The target is a dinitrogenase iron-molybdenum cofactor biosynthesis domain-containing protein from Methanomassiliicoccales.

Target sequence: MEADKPRMTLDGYYHWISVNGERYEMDVIIHRDGSVTERFEELSIPYKYGFHIPLSEAELDFLKQEKPKKVIIGCGYKGMMDLTLGAKEFMKSFDYVAKTTQDAIQIINEGKEQDFVAIMHVKC

Starting minibinder: SVAELVRRVRAMPPRERMRQLRLIAKALEGMDPNSPAYKILAYFIKKRVKRASPKERRYARRYLRKYM

Predicted starting complex, target first:
Amino acid sequence: MEADKPRMTLDGYYHWISVNGERYEMDVIIHRDGSVTERFEELSIPYKYGFHIPLSEAELDFLKQEKPKKVIIGCGYKGMMDLTLGAKEFMKSFDYVAKTTQDAIQIINEGKEQDFVAIMHVKC
Amino acid sequence: SVAELVRRVRAMPPRERMRQLRLIAKALEGMDPNSPAYKILAYFIKKRVKRASPKERRYARRYLRKYM
């Protein structure tokens, strides 16, 4: 019996994420069209505190163009990536969840919503 | 903008990308190290150099040594 699975199949563990069998060893954006690009974390460097690079509003402007029905944020396998206050304010215009990266993977694999963008942190 | 510059350079072929990183590194010498633009660009160079292929690494040792 062929698998009755969602369009995307993700897997991952600390340091990496696989999207439809392609392995990425850095943080990624899964775009609305299913393409995968490297997260633009450089833009959040000015918001860094201590050793933590957060997800800042500076990285989120592309969402205004893509306008997904849902945004899924994987905050690391230990959930340690924070959103800045500005990012939280920006995201009020979107239906979003911020979970551990394992939980975010599970949400995507369940496939209840196909119109999404995901931002996936693959470290802590 | 800094963001557009980084996007363009990320999309370039390896030889052109390394040349642009060199030009950006030169521009950083005259910039305030505490500015957001400096921090973004310095991190970008360092990240790309850390991921450099063997060919790119030889170029980086010659022109981007500070970021090795």

Every structure and outcome here comes from a computed model of the interface, and none is measured.

## Mutant 1: F44L

We begin with F44L, and it ranks better than the starting design. On the binder's third helix, leucine rests against target Glu42, just as phenylalanine does. Nearby, binder Val6 moves from target Phe40 to Leu43, binder Arg10 adds a hydrogen bond to the backbone of target Arg39, and binder Lys47 loses its salt bridges to target Glu38 and Glu42. Perhaps the smaller side chain lets the helices settle more comfortably. This becomes our parent sequence.

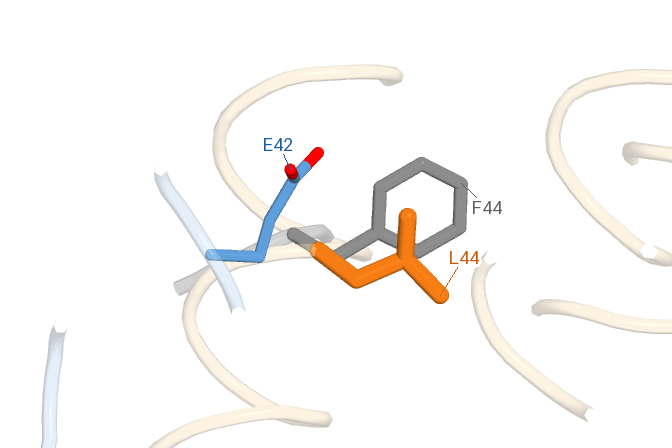
F44L beside target Glu42, with the old side chain in gray, the new one in orange and target residues in blue. Throughout, dashed lines are the polar contacts of just the one model drawn; a bond that most other predictions lack is treated as absent in the text.

## Mutant 2: Y43I

Y43I ranks far worse than the parent sequence. Tyr43, also on the third helix, hydrogen-bonds to target Glu41 and lies against Glu41, Glu42 and Ile45. Isoleucine only grazes Glu42, and the binder shifts, losing first-helix contacts with target Glu38 and Leu43. Hydrophobicity alone seems a poor substitute for the ring's reach and its hydroxyl.

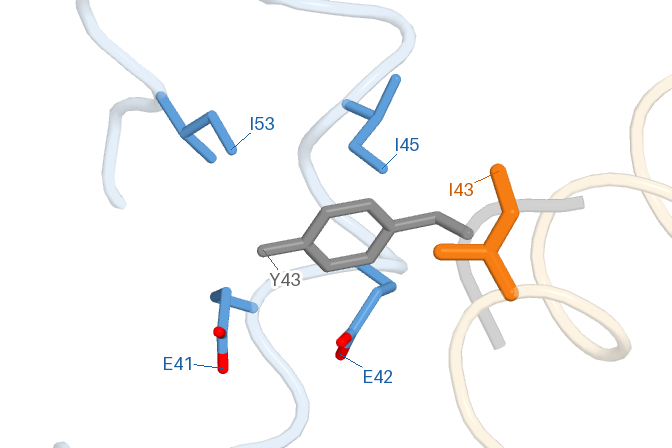
Y43I with target Glu41, Glu42, Ile45 and Ile53.

## Mutant 3: R10G

With R10G, the ranking stays about level. Arg10, on the first helix, bonds to the backbone of target Glu38 and Arg39, leans on Glu38 and Phe40, and forms a salt bridge with Glu42. Glycine merely brushes Phe40. Binder Lys47 picks up Glu38 and the Arg39 backbone, which may compensate. Notice that a well-connected residue can be dispensable. We keep the parent sequence.

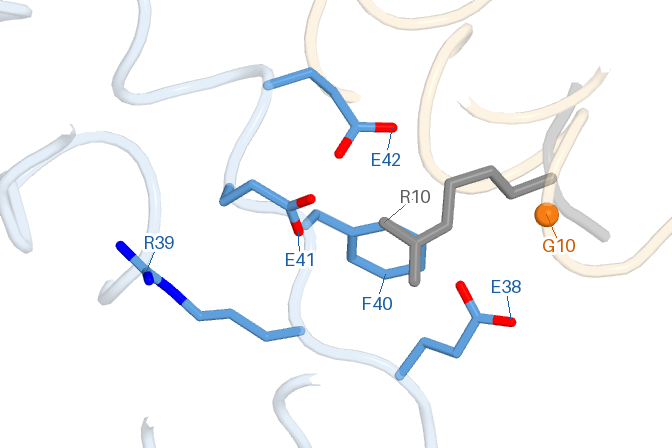
R10G with target Glu38 through Glu42.

## Mutant 4: R10H

At the same position, R10H is favored by the calculation. Histidine still sits against target Glu38 and Phe40, gives up arginine's backbone bonds, and meets Glu42 with a hydrogen bond in place of a salt bridge. A compact polar ring may suit this spot better than a long, flexible chain. The parent sequence now carries F44L/R10H.

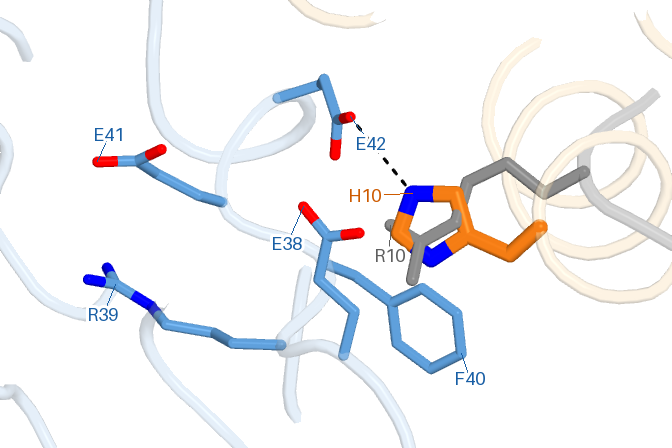
R10H with target Glu38 through Glu42.

## Mutant 5: R7Q

R7Q makes little difference to the ranking. On the first helix, arginine and glutamine both lie against target Phe40. That contact probably uses the side chain's carbon stem, with little need for the charge. The parent sequence keeps Arg7.

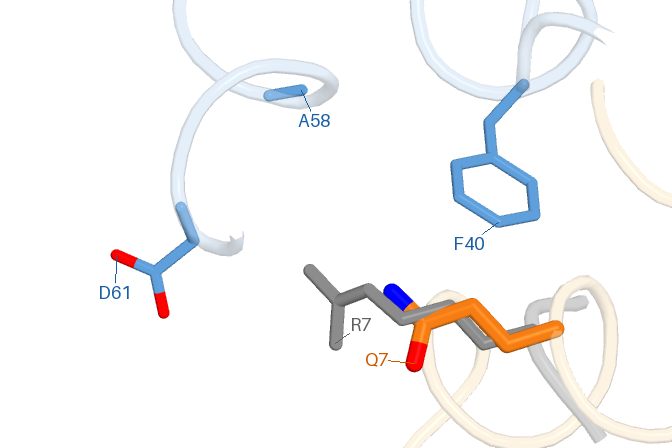
R7Q with target Phe40, Ala58 and Asp61.

## Mutant 6: H10K

The calculation disfavors H10K. Lysine retains histidine's contacts with target Glu38 and Phe40, forms salt bridges with Glu38, Glu41 and Glu42, and bonds to the Arg39 backbone. Meanwhile, binder Tyr43 loses its hydrogen bond to Glu41. That loss, or the cost of taking charged groups out of water, may outweigh the new pairings. His10 stays.

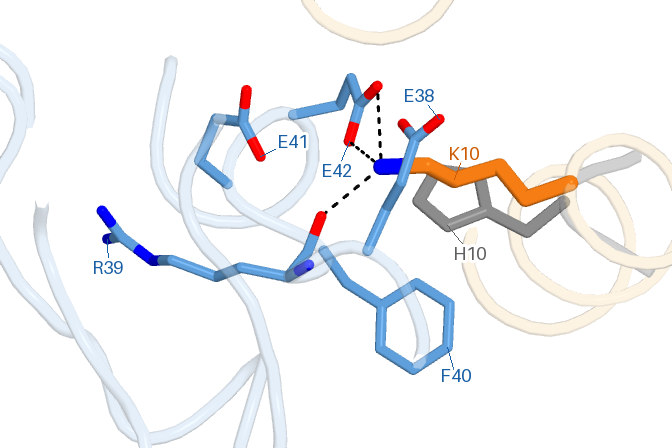
H10K with target Glu38 through Glu42.

## Mutant 7: Y43S

Y43S ranks worse than the parent sequence. Tyrosine spans target Glu41, Glu42, Ile45 and Ile53, whereas serine touches only Ile45. Serine has a hydroxyl too, but it is apparently too short to preserve the hydrogen bond to Glu41. As with isoleucine, the likely problem is the missing ring and its reach.

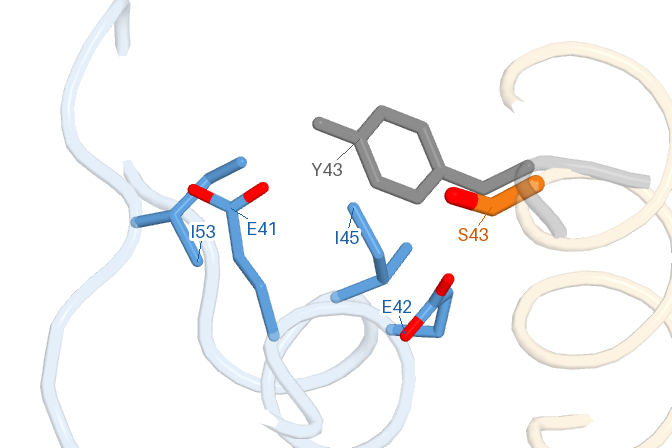
Y43S with target Glu41, Glu42, Ile45 and Ile53.

## Mutant 8: I40N

Next comes I40N, which is strongly disfavored. Ile40, on the third helix, nestles against Glu42, Leu43 and Pro46 of a target helix. Asparagine keeps the latter two but loses Glu42, and binder Tyr43 parts from target Ile53. A polar amide is probably a poor match for the nonpolar surfaces of leucine and proline.

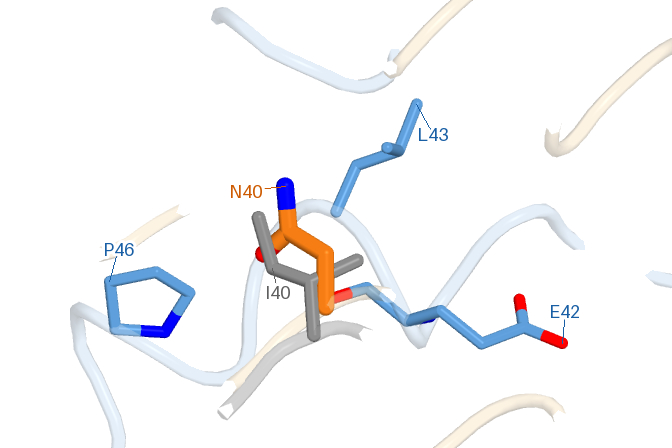
I40N with target Glu42, Leu43 and Pro46.

## Mutant 9: V2I

V2I ranks about the same as the parent sequence. Val2, at the start of the first helix, has no consistent contact with the target, and isoleucine just skims target Leu43. The position seems too peripheral for an extra carbon to matter, and we keep valine.

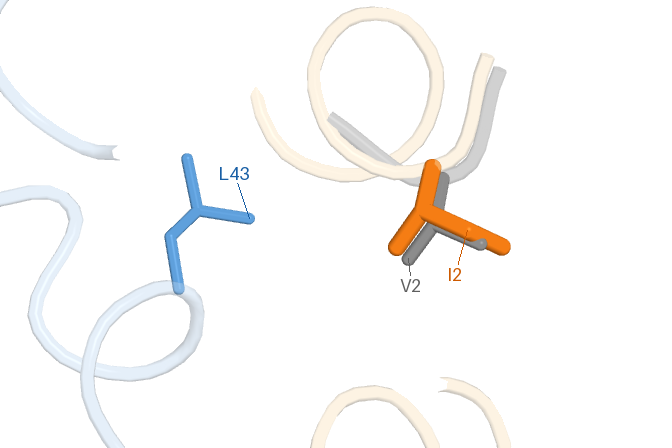
V2I beside target Leu43.

## Mutant 10: K47F

For K47F, the ranking is worse. Lys47, on the third helix, forms a salt bridge with target Glu41. Phenylalanine cannot, and it only brushes target Met26, Glu38, Glu41 and Glu42. We appear to have traded a charge pair for a nonpolar ring that sits loosely among acidic groups.

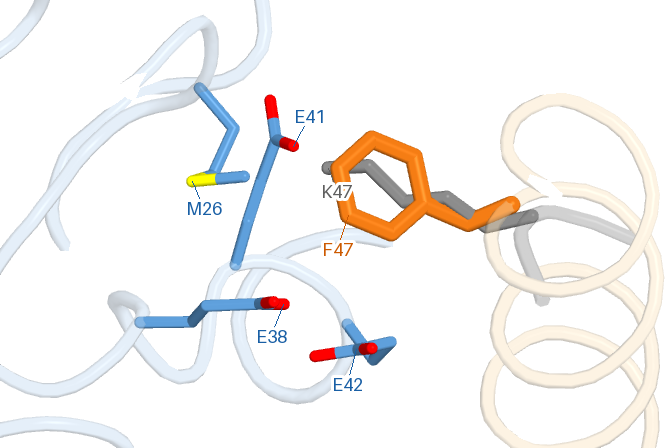
K47F with target Met26, Glu38, Glu41 and Glu42.

## Mutant 11: R48Q

R48Q is neither favored nor disfavored to any real degree. Arg48, on the third helix, has a salt bridge to target Glu38, while glutamine makes no lasting contact. Binder Arg51 also loses touch with target Met26, but binder Lys47 gains a salt bridge to Glu42, possibly offsetting the losses. The parent sequence stands.

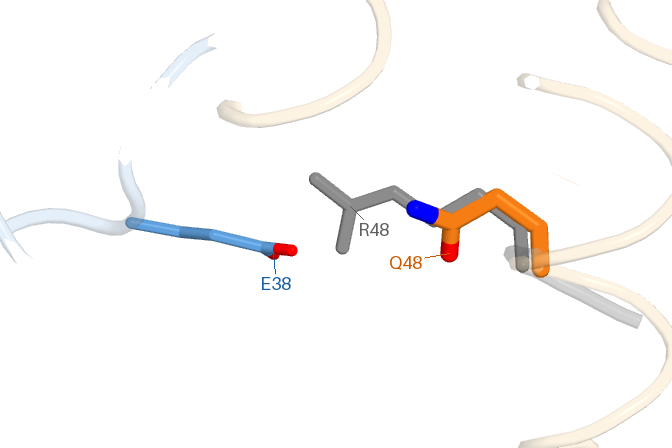
R48Q beside target Glu38.

## Mutant 12: R7K

R7K leaves the ranking essentially unchanged. Lysine leans on target Phe40 as arginine does, and binder Lys47 gains a salt bridge to target Glu42. Together with glutamine, this suggests that a long stem serves here, whichever of these polar tips it carries. We stay with Arg7.

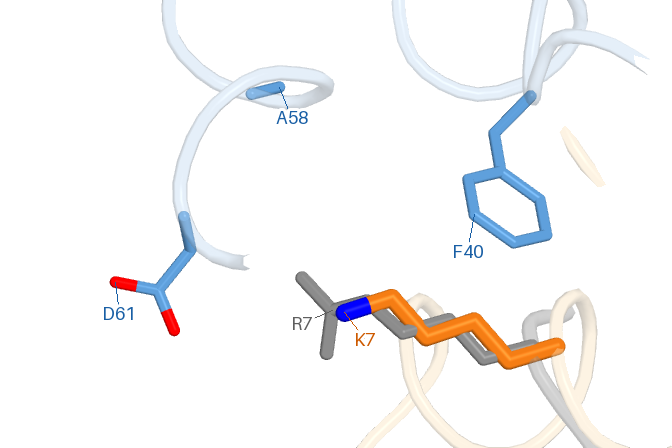
R7K with target Phe40, Ala58 and Asp61.

## Mutant 13: V6L

V6L is disfavored by the calculation. Val6, on the first helix, sits against target Glu42 and Leu43, and leucine touches the same residues. The contacts alone do not explain the result, though the longer side chain may be an awkward fit.

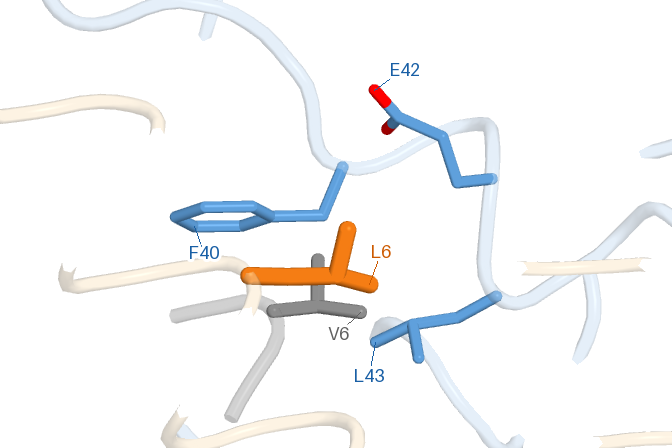
V6L with target Phe40, Glu42 and Leu43.

## Mutant 14: R51P

With R51P, the design ranks far worse. Arg51, on the third helix, rests on target Met26 and forms a salt bridge with Glu38, and proline keeps neither contact. Proline also lacks the backbone NH that a helix uses for hydrogen bonding, so we cannot separate the lost contacts from possible strain on the fold.

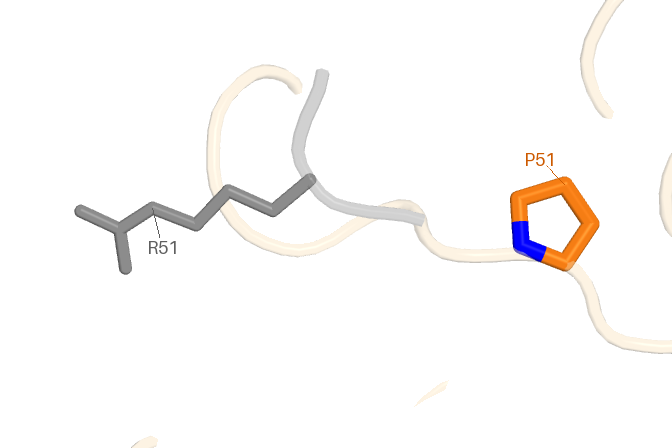
R51P, with the old binder laid onto the new pose and no target residue close enough to be drawn.

## Mutant 15: L44F

L44F restores the starting residue, and it ranks worse than the parent sequence. Both side chains contact target Glu42. Binder Lys47 gains a salt bridge to Glu42 and a bond to the target's Arg39 backbone, yet these do not rescue it. So the preference for leucine holds with His10 present, perhaps because of its shape.

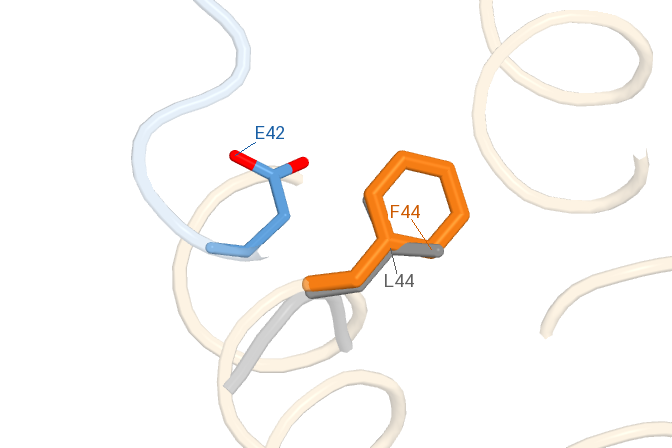
L44F beside target Glu42.

## Mutant 16: I40R

The calculation disfavors I40R. Arginine preserves isoleucine's contacts with target Glu42, Leu43 and Pro46, and adds a hydrogen bond to the Leu43 backbone. Its carbon stem may partly imitate isoleucine, which would explain a smaller setback than with asparagine. Still, both results point toward a nonpolar side chain here.

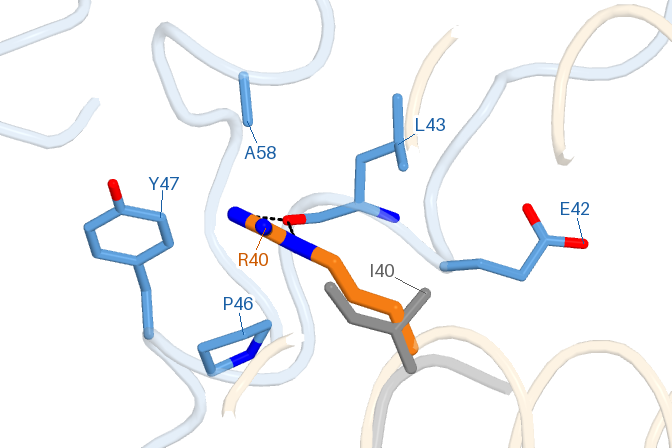
I40R with target Glu42, Leu43, Pro46, Tyr47 and Ala58.

## Mutant 17: K39M

K39M has little effect on the ranking. Lys39, on the third helix, only grazes target Ile45, and methionine just as lightly touches Ile45 and Pro46. A more hydrophobic side chain seems to add little at such a glancing contact, so Lys39 remains.

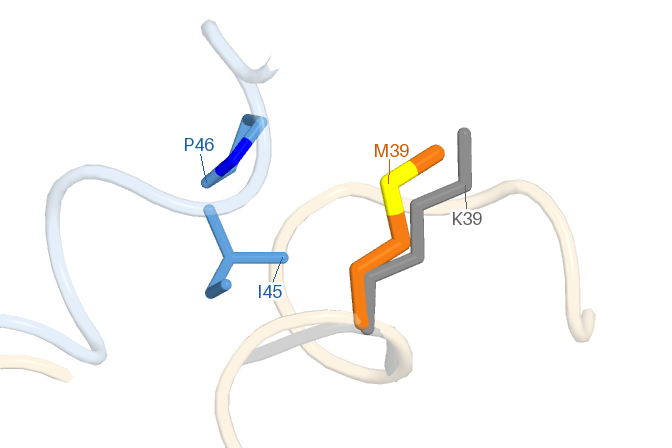
K39M with target Ile45 and Pro46.

## Mutant 18: V6A

V6A ranks far worse than the parent sequence. Alanine loses valine's contact with target Leu43 and scarcely reaches Glu42. Binder His10 also parts from target Glu38, and binder Arg51 from target Met26. Since leucine is disfavored too, the site appears sensitive to size, with a gap costing more than extra bulk.

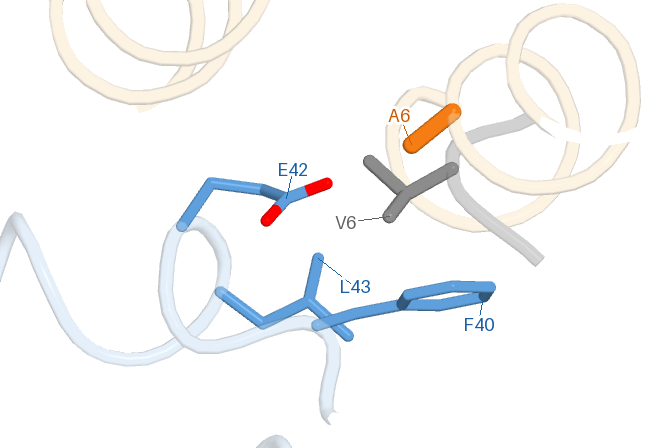
V6A with target Phe40, Glu42 and Leu43.

## Mutant 19: L44N

L44N is disfavored by the calculation. Asparagine touches target Glu42 as leucine does, and binder His10 and Lys47 even gain contacts with that glutamate. The contacts offer no clear explanation. With phenylalanine also ranking worse, we can infer a preference for a medium-sized, nonpolar side chain.

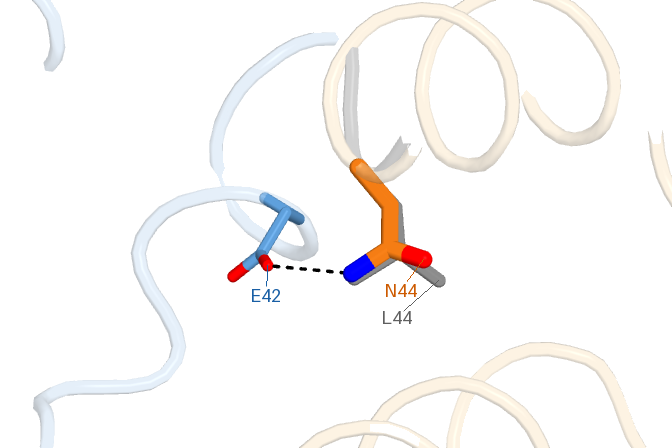
L44N beside target Glu42.

## What the target wants

The best design overall carries F44L/R10H. It ranks far better than the starting design, and its interface is predicted with confidence.

Final sequence: SVAELVRRVHAMPPRERMRQLRLIAKALEGMDPNSPAYKILAYLIKKRVKRASPKERRYARRYLRKYM

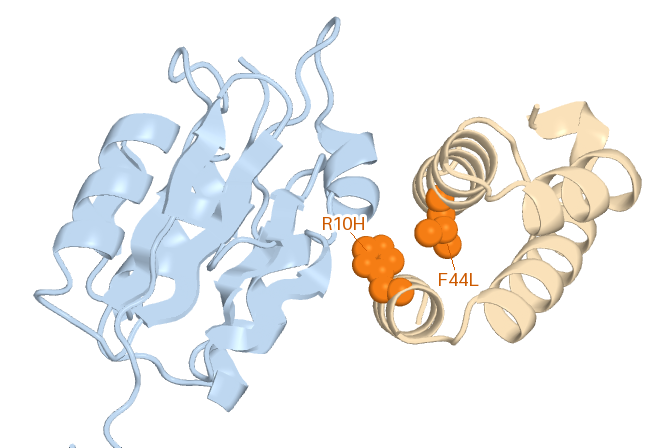
The final complex, with the target in pale blue, the binder in pale orange and the side chains that differ from the start as orange spheres.

The predictions favor a binder whose first and third helices fit closely around the target's stretch from Glu38 to Pro46. That stretch is acidic, but much of the fit depends on nonpolar shape. On the binder, the calculation prefers valine's size at position 6, against target Glu42 and Leu43; isoleucine at 40, against target Leu43 and Pro46; and leucine at 44, against target Glu42. At 43 it favors tyrosine, whose ring reaches target Ile45 and Ile53 while its hydroxyl can bond to Glu41.

Among the binder's polar residues, compact histidine ranks best at 10, beside target Glu38, Phe40 and Glu42. Lys47 and Arg51, paired with target Glu41 and Glu38 respectively, are favored over the one replacement tried for each. Binder positions 2, 7, 39 and 48 tolerate the mutations tested.

The predictions argue against resizing Val6, removing the ring at 43, placing polar groups at 40 or 44, putting phenylalanine at 44 or 47, and introducing proline at 51. They also caution against chasing salt bridges, since several mutants gain them and still rank worse.